Designing a minibinder for a Mesangiospermae carboxypeptidase

Target carboxypeptidase sequence: MASWSWGATLLVFLCLSECGGELITKLRGQPKNVGFKQYSGYTVTDAGHGRAFFYYFVEADSTDPLSRPLTVWFNGGPGCSSFGVGAFMENGPFQVGEKGQLLRNEFSWNLESNMLYVESPIGVGFSYSNTSTDYINWNDTRTADENLIFITNWLEEFPMYKDSDLFLVGESYAGTCTVL

Starting binder sequence: MFKFKPGTYYAFIRKRKGKDKNIYELKLFFVKSDGTEELLDSEDVKDEDLKDKLSEKFFIFIN

Co-folded model of the target and the binder:
């Protein structure tokens, strides 16, 4: 337990210092003159089991991002990365060009909203558990609970967005997303 | 203004202001096949109850 907590803390610090940590100064290959801030990192969902979800956060392309809503985006289905698919194939600020370069996405949702792309559940993208049985015993109820824990904990890391209008959006690739 | 895909469920949460500042407006929507939105549920929730209410109403985004 204590060793995991220190390990998770170290990973967050290393991200901040090397890849811009929670703040990304520049993605490799992105166009010049990007006026909005970008962040990535892990938010711990269960320190005892060593669980953390990876996120990519893009502030609204606005002089006042705090006046814009916060949209939390979850791609549906196992193996569907919100970072890879949602952000870079659908509605994120950049799309991958034919030569592998990043091009501005003129239909980016961050023109209107702060966008938080969450990789959920564990095993999707960079999101993980250090408890191997979690990968066997995982179910939809646990996903819903962990997504809510993620949002709660992320907002403690970014408390300036606690008062923003909030959209929680799930996209299903295999069927209709169910809300209970 | 966002345009969500048909078949999408989403939640909207807004903190009320003024006298009701400890109240959150919680709405659940479904985007129908013709692109119009159907309001499935609307509830005002105290801030201390918001987490539990979201857990009760918002089973899952993904599958």
């Amino acid at each position: 337990m204590a060793s995991w907590s220190w390990g998770a803390t170290l990973l967050v610090f290393l991200c901040l210092s090397e890849c811009g940590g929670e703040l990304i100064t520049k993605l490799r290959g992105q166009p010049k003159n990007v006026g909005f801030k970008q962040y990535s990192g892990y938010t711990v969902t269960d320190a005892g089991h060593g669980r953390a979800f990876f996120y990519y956060f893009v502030e609204a392309d606005s002089t006042d991002p705090l006046s814009r809503p916060l949209t939390v985006w979850f791609n549906g289905g196992p193996g569907c990365s919100s970072f890879g698919v949602g952000a870079f194939m659908e509605n994120g600020p950049f799309q991958v060009g034919e030569k592998g370069q990043l091009l501005r996405n003129e239909f980016s949702w961050n023109l209107e909203s702060n966008m938080l792309y969450v990789e959920s559940p564990i095993g999707v993208g960079f999101s993980y558990s250090n408890t191997s049985t979690d990968y066997i015993n995982w179910n939809d109820t646990r996903t819903a609970d962990e997504n809510l824990i993620f949002i709660t904990n992320w907002l403690e890391e970014f408390p300036m967005y606690k008062d923003s209008d909030l959209f929680l959006v799930g996209e299903s690739y295999a069927g209709t997303c169910t809300v209970l | 203004m966002f345009k969500f895909k048909p078949g999408t469920y989403y939640a909207f949460i807004r903190k009320r202001k003024g006298k009701d500042k400890n109240i959150y407006e919680l709405k659940l929507f479904f985007v129908k096949s013709d692109g119009t939105e159907e309001l499935l549920d609307s509830e005002d929730v105290k801030d201390e109850d918001l987490k539990d209410k979201l857990s009760e109403k918002f089973f899952i985004f993904i599958n």

All structures and binding outcomes here are computed predictions, not measurements.

Round 1 mutates the starting binder, our baseline: T to Y at position 8, A to F at position 11, K to I at position 57 and F to L at position 58. Binder A11 pairs backbones with target L168, and helix residue F58 grazes target A144. Does the variant bind better or worse?

Result: Far worse, by prediction. L58 gains contacts around target L148, but the binder shifts and its K5 loses a salt bridge to target E171. No single mutation can be blamed.

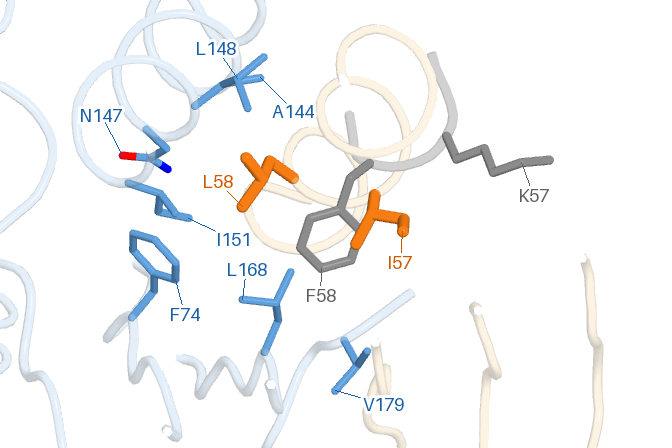
Mutations at 57 and 58 near target A144, L148 and L168, with old side chains gray, new ones orange and target residues blue. These views use one predicted model apiece and draw its polar contacts as dashes; the discussion ignores those that don't recur across predictions.

Round 2 tries A to N at position 11, L to F at position 54, F to M at position 59 and F to M at position 61. In the binder's helix, L54 touches target L148, while F61 covers target F74 and L168 to G170. Does binding get stronger?

Result: No, it is predicted to weaken. Binder N11 pairs with target G170 instead of L168, and salt bridges to target D163 and D165 vanish, suggesting that the strand has slipped.

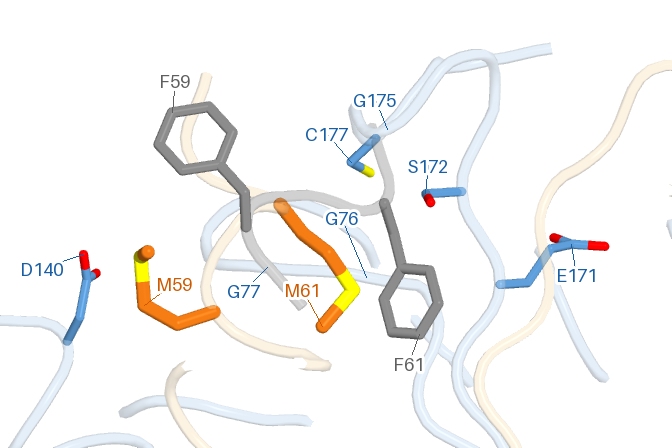
Mutations at 59 and 61 near target D140, E171 and S172, with the old binder overlaid on the new pose.

Round 3 makes K to H at position 51 and S to Q at position 55. Both helix residues only brush target L148 and its neighbors. Does the grip tighten or loosen?

Result: It tightens in the model, and this becomes the baseline. Binder H51 rests on target L148, while Q55 reaches target A144 and L148 and hydrogen-bonds to D145. Glutamine's extra length probably helps span the gap between helices.

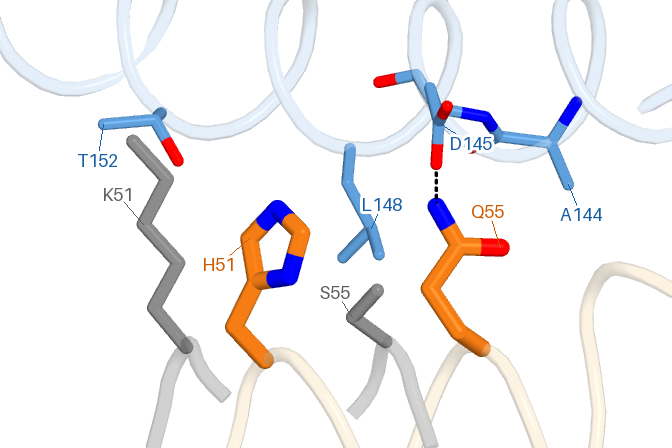
Mutations at 51 and 55 beside target A144, D145 and L148.

Round 4 tests M to L at position 1, F to H at position 4 and A to P at position 11. Binder F4, in a loop, touches target W109 and V169, and A11 pairs with target L168. Is this an improvement or a liability?

Result: A large predicted liability, with no reliable placement of the binder. Proline lacks the backbone hydrogen used in strand pairing, and histidine is more polar than phenylalanine. Either could matter.

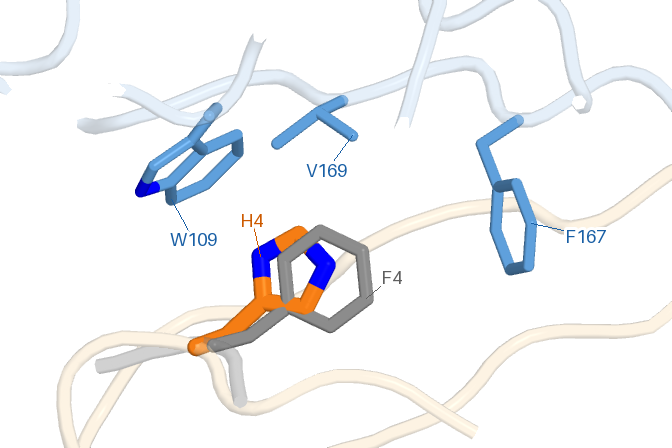
H4 near target W109, F167 and V169, overlaid on the earlier pose.

Round 5 brings F to Y at position 2, F to N at position 4 and R to E at position 14. Binder F2 and F4 share target W109, and R14 forms a salt bridge with target D165. How does binding compare with the baseline?

Result: It is predicted to be much weaker. Binder N4 hardly reaches W109, and E14 touches target F167 with no salt bridge. Reduced hydrophobic cover and reversed charge are both plausible causes.

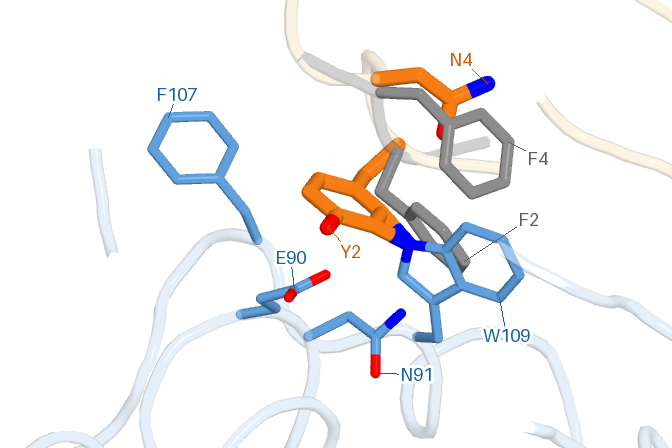
Mutations at 2 and 4 near target N91, F107 and W109, with the old binder overlaid on the new pose.

Round 6 makes M to F at position 1, which skims target E112, and R to H at position 14, opposite target D165. Does this help, hurt or do neither?

Result: It hurts predicted binding. Binder F1 gains contact with target P69, E112 and F167, but H14 offers D165 only a hydrogen bond. Mostly uncharged histidine probably substitutes poorly for arginine.

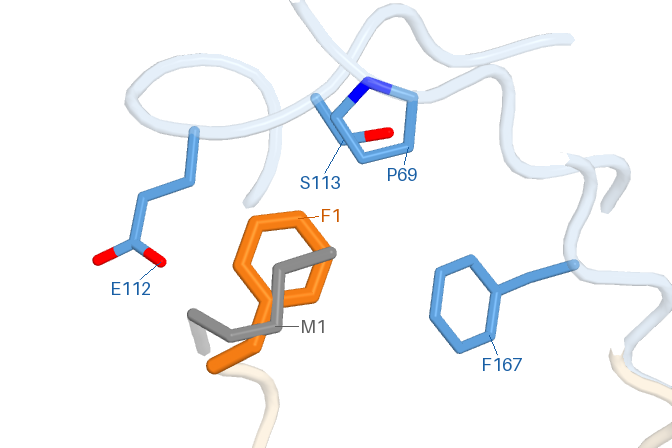
F1 beside target P69, E112 and F167.

Round 7 combines F to W at position 2, R to M at position 14, F to Y at position 59 and N to D at position 63. Binder F59 now lies among target F74, L148 and L168, and N63 hydrogen-bonds to target D140's backbone. Is binding better or worse?

Result: Far worse in the prediction, which finds no dependable arrangement. Removing a positive charge near target D165 and adding a negative one near D140 may both contribute.

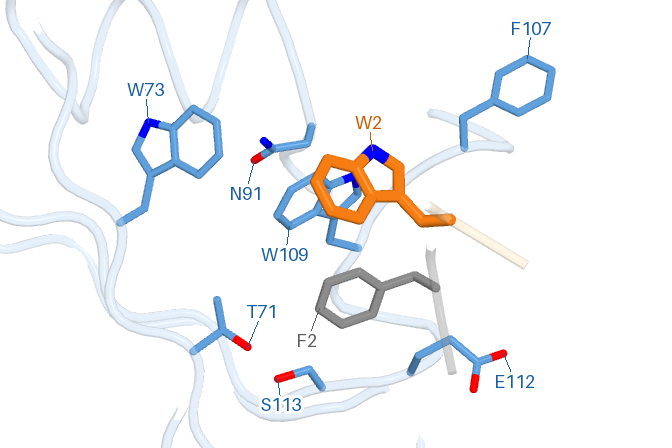
W2 near target W109, E112 and S113, overlaid on the earlier pose.

Round 8 tries F to K at position 4 and F to E at position 12. Binder F4 touches target W109 and V169, and strand residue F12 touches target D165 and F167. Does binding strengthen?

Result: No, predicted binding falls sharply and the binder's position is uncertain. Charges likely suit this hydrophobic surface poorly, and target D165 could repel binder E12.

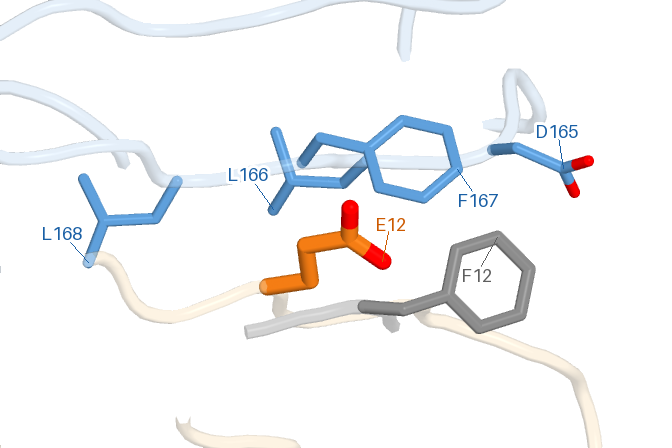
The mutation at 12 beside target D165 and F167.

Round 9 tests F to L at position 2, Q to S at position 55 and N to R at position 63. The old residues contact target W109, D145 and D140, respectively. Does the grip tighten or loosen?

Result: Likely neither, by prediction, so the baseline stays. Binder L2 still touches W109 and S55 still bonds to D145, though R63 leaves D140. Position 2 apparently needs no aromatic ring.

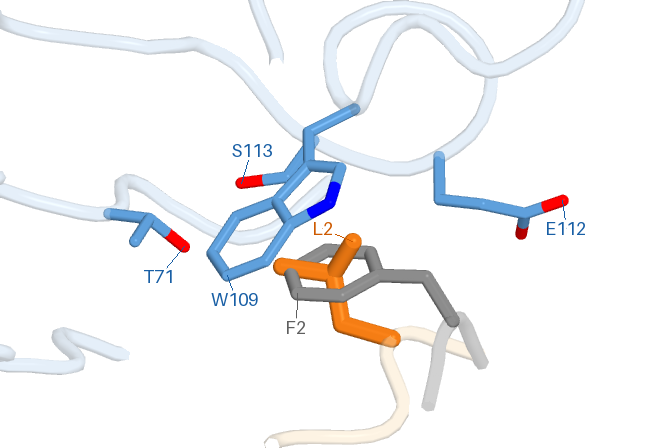
L2 beside target T71, W109, E112 and S113.

Round 10 pairs Q to S at position 55 with F to L at position 58. Binder Q55 spans target A144, D145 and L148, while F58 touches target L168 and V169. Improvement or liability?

Result: A predicted liability. Binder S55 keeps only its hydrogen bond, L58 trades target V169 for L148, and the binder moves. Since S55 also appears in a neutral round, leucine is the likelier cause, though this is unproven.

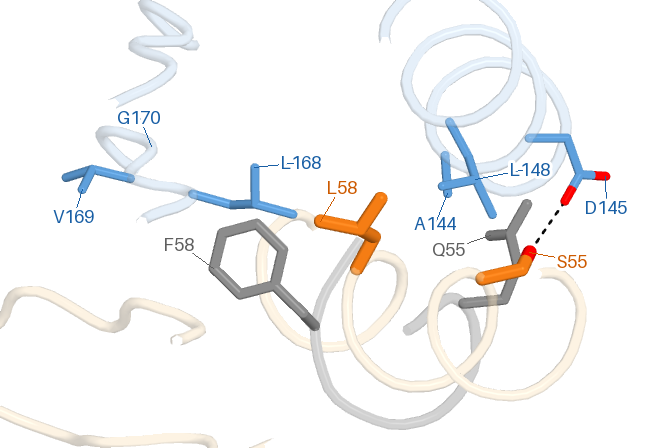
Mutations at 55 and 58 near target D145, L148 and L168.

Round 11 makes F to K at position 4, K to R at position 5, Y to R at position 10 and F to R at position 58. The three aromatic residues all touch target V169, while binder K5 pairs with target E90 and E171. How does the variant bind?

Result: Much more weakly, by prediction, with no trustworthy binding arrangement. Burying three new charges against hydrophobic residues is probably costly.

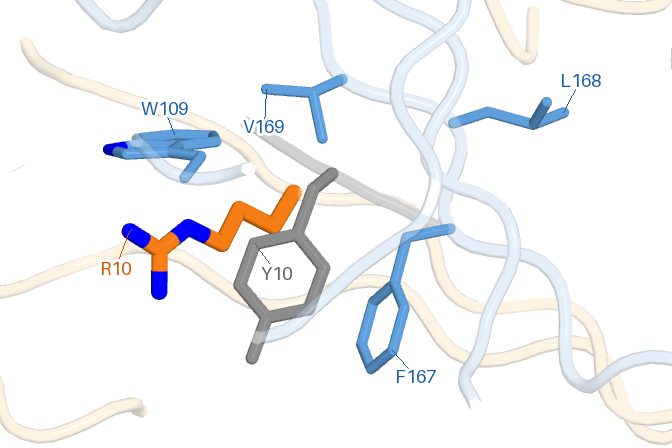
R10 near target F167 and V169, overlaid on the earlier pose.

Round 12 tries F to S at position 4, Y to H at position 9, F to H at position 59 and N to D at position 63. Binder F4 and F59 make hydrophobic contacts, Y9 pairs backbones with target G170, and N63 meets target D140. Helpful, harmful or neutral?

Result: Harmful to predicted binding. Binder S4 only grazes target W109, H9 loses the pairing, and H59 has no lasting contact. Binder D63 sits near target D140, where like charges probably repel.

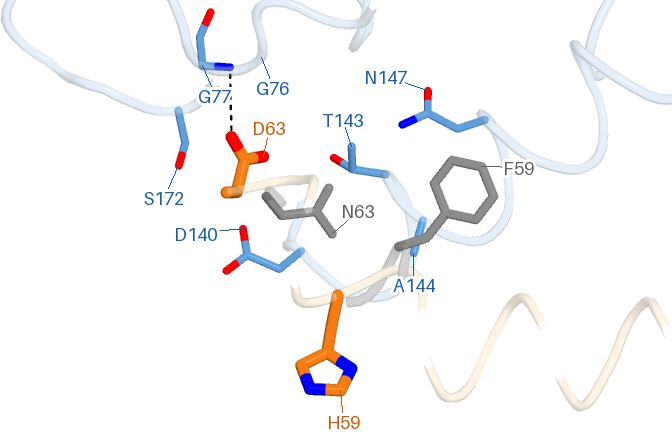
Mutations at 59 and 63 near target D140, T143 and A144.

Round 13 brings F to P at position 2, D to E at position 47 and F to M at position 58. Binder F2 touches target W109, E112 and S113, D47 has no regular partner, and F58 meets target L168 and V169. Is binding better or worse?

Result: Better, by prediction, making this the baseline. Binder P2 retains W109 and S113, and E47 stays unengaged. Binder M58 settles among target F74, A144, N147 and L148 as F59 moves toward target D140. Methionine's flexibility may suit this site, though its effect is not isolated.

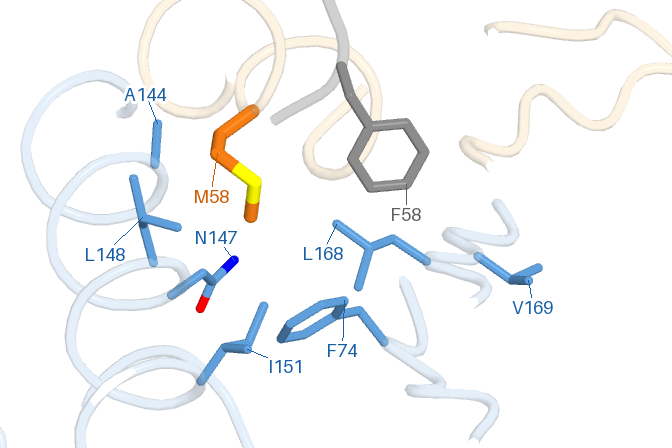
M58 among target F74, A144, N147 and L148.

Round 14 tests T to I at position 8, I to L at position 13, L to M at position 54 and F to M at position 59. Binder I13 touches target L166 and L168, L54 meets target L148, and F59 meets target D140, T141 and A144. Does binding get stronger?

Result: No, it is predicted to weaken greatly. Binder L13 loses L168 and P2 loses target W109, but M54 gains L168 and M59 keeps its partners. These modest changes do not readily explain so large a drop.

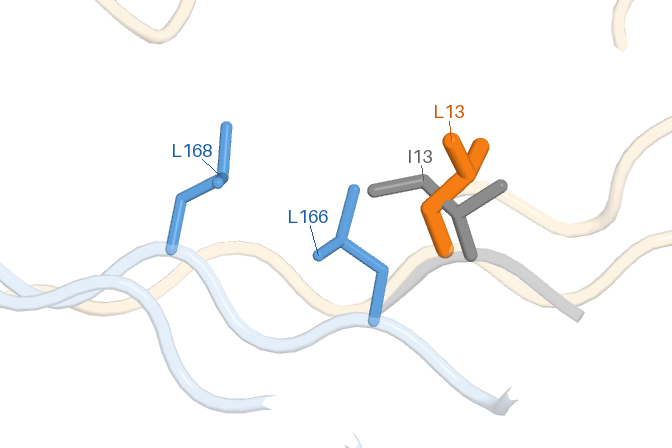
The mutation at 13 beside target L166 and L168.

Round 15 makes I to V at position 13, R to N at position 14 and M to K at position 58. The old residues engage target L166, D165 and L148, respectively. Does the grip tighten or loosen?

Result: The predicted grip loosens greatly, leaving no credible placement. Losing the salt bridge and putting lysine into a largely hydrophobic site are both likely costs.

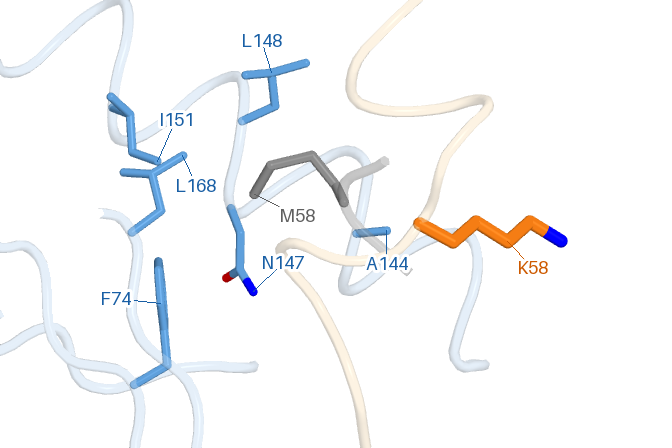
The mutation at 58 near target F74, L148 and L168.

Round 16 combines M to P at position 1, L to I at position 28, F to V at position 59 and I to L at position 62. Binder M1 touches target F167, L28 has no steady partner, and F59 and I62 both meet target D140 and A144. Improvement or liability?

Result: A predicted improvement, which is kept. Binder P1 retains F167, while V59 and L62 largely withdraw. Binder H51 now hydrogen-bonds to target D145, Q55 bonds to target T141's backbone, and L54 reaches target L168. The helix may sit better, but no one mutation earns the credit.

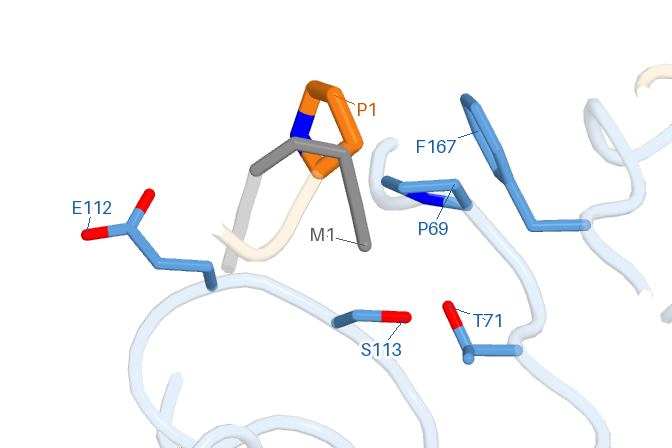
P1 near target P69, T71 and F167.

The best design carries the mutations of rounds 3, 13 and 16 and is predicted to bind far better than the start: PPKFKPGTYYAFIRKRKGKDKNIYELKIFFVKSDGTEELLDSEDVKEEDLHDKLQEKMVIFLN

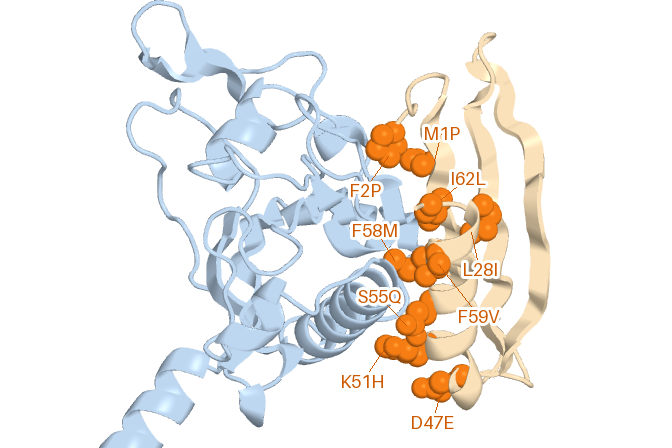
The final complex, with target pale blue, binder pale orange and changed side chains as orange spheres.

The predictions favor a binder strand whose A11 and I13 pair backbones with target L168 and L166, with aromatic residues at binder positions 4, 10 and 12 covering target W109, F167 and V169. They favor positive charges at binder positions 5, 14 and 15, facing target E90, D165 and D163. On the helix, they favor hydrogen-bonding H51 and Q55 near target D145 and T141, and hydrophobic L54 and M58 against target L148. Positions 2 and 59 can accept smaller nonpolar residues.

The predictions disfavor polar residues at binder position 4, charges at 10, 12 or 58, replacing A11 or R14, and an acid at 63 beside target D140. Every round changes several residues, so these preferences remain inferences.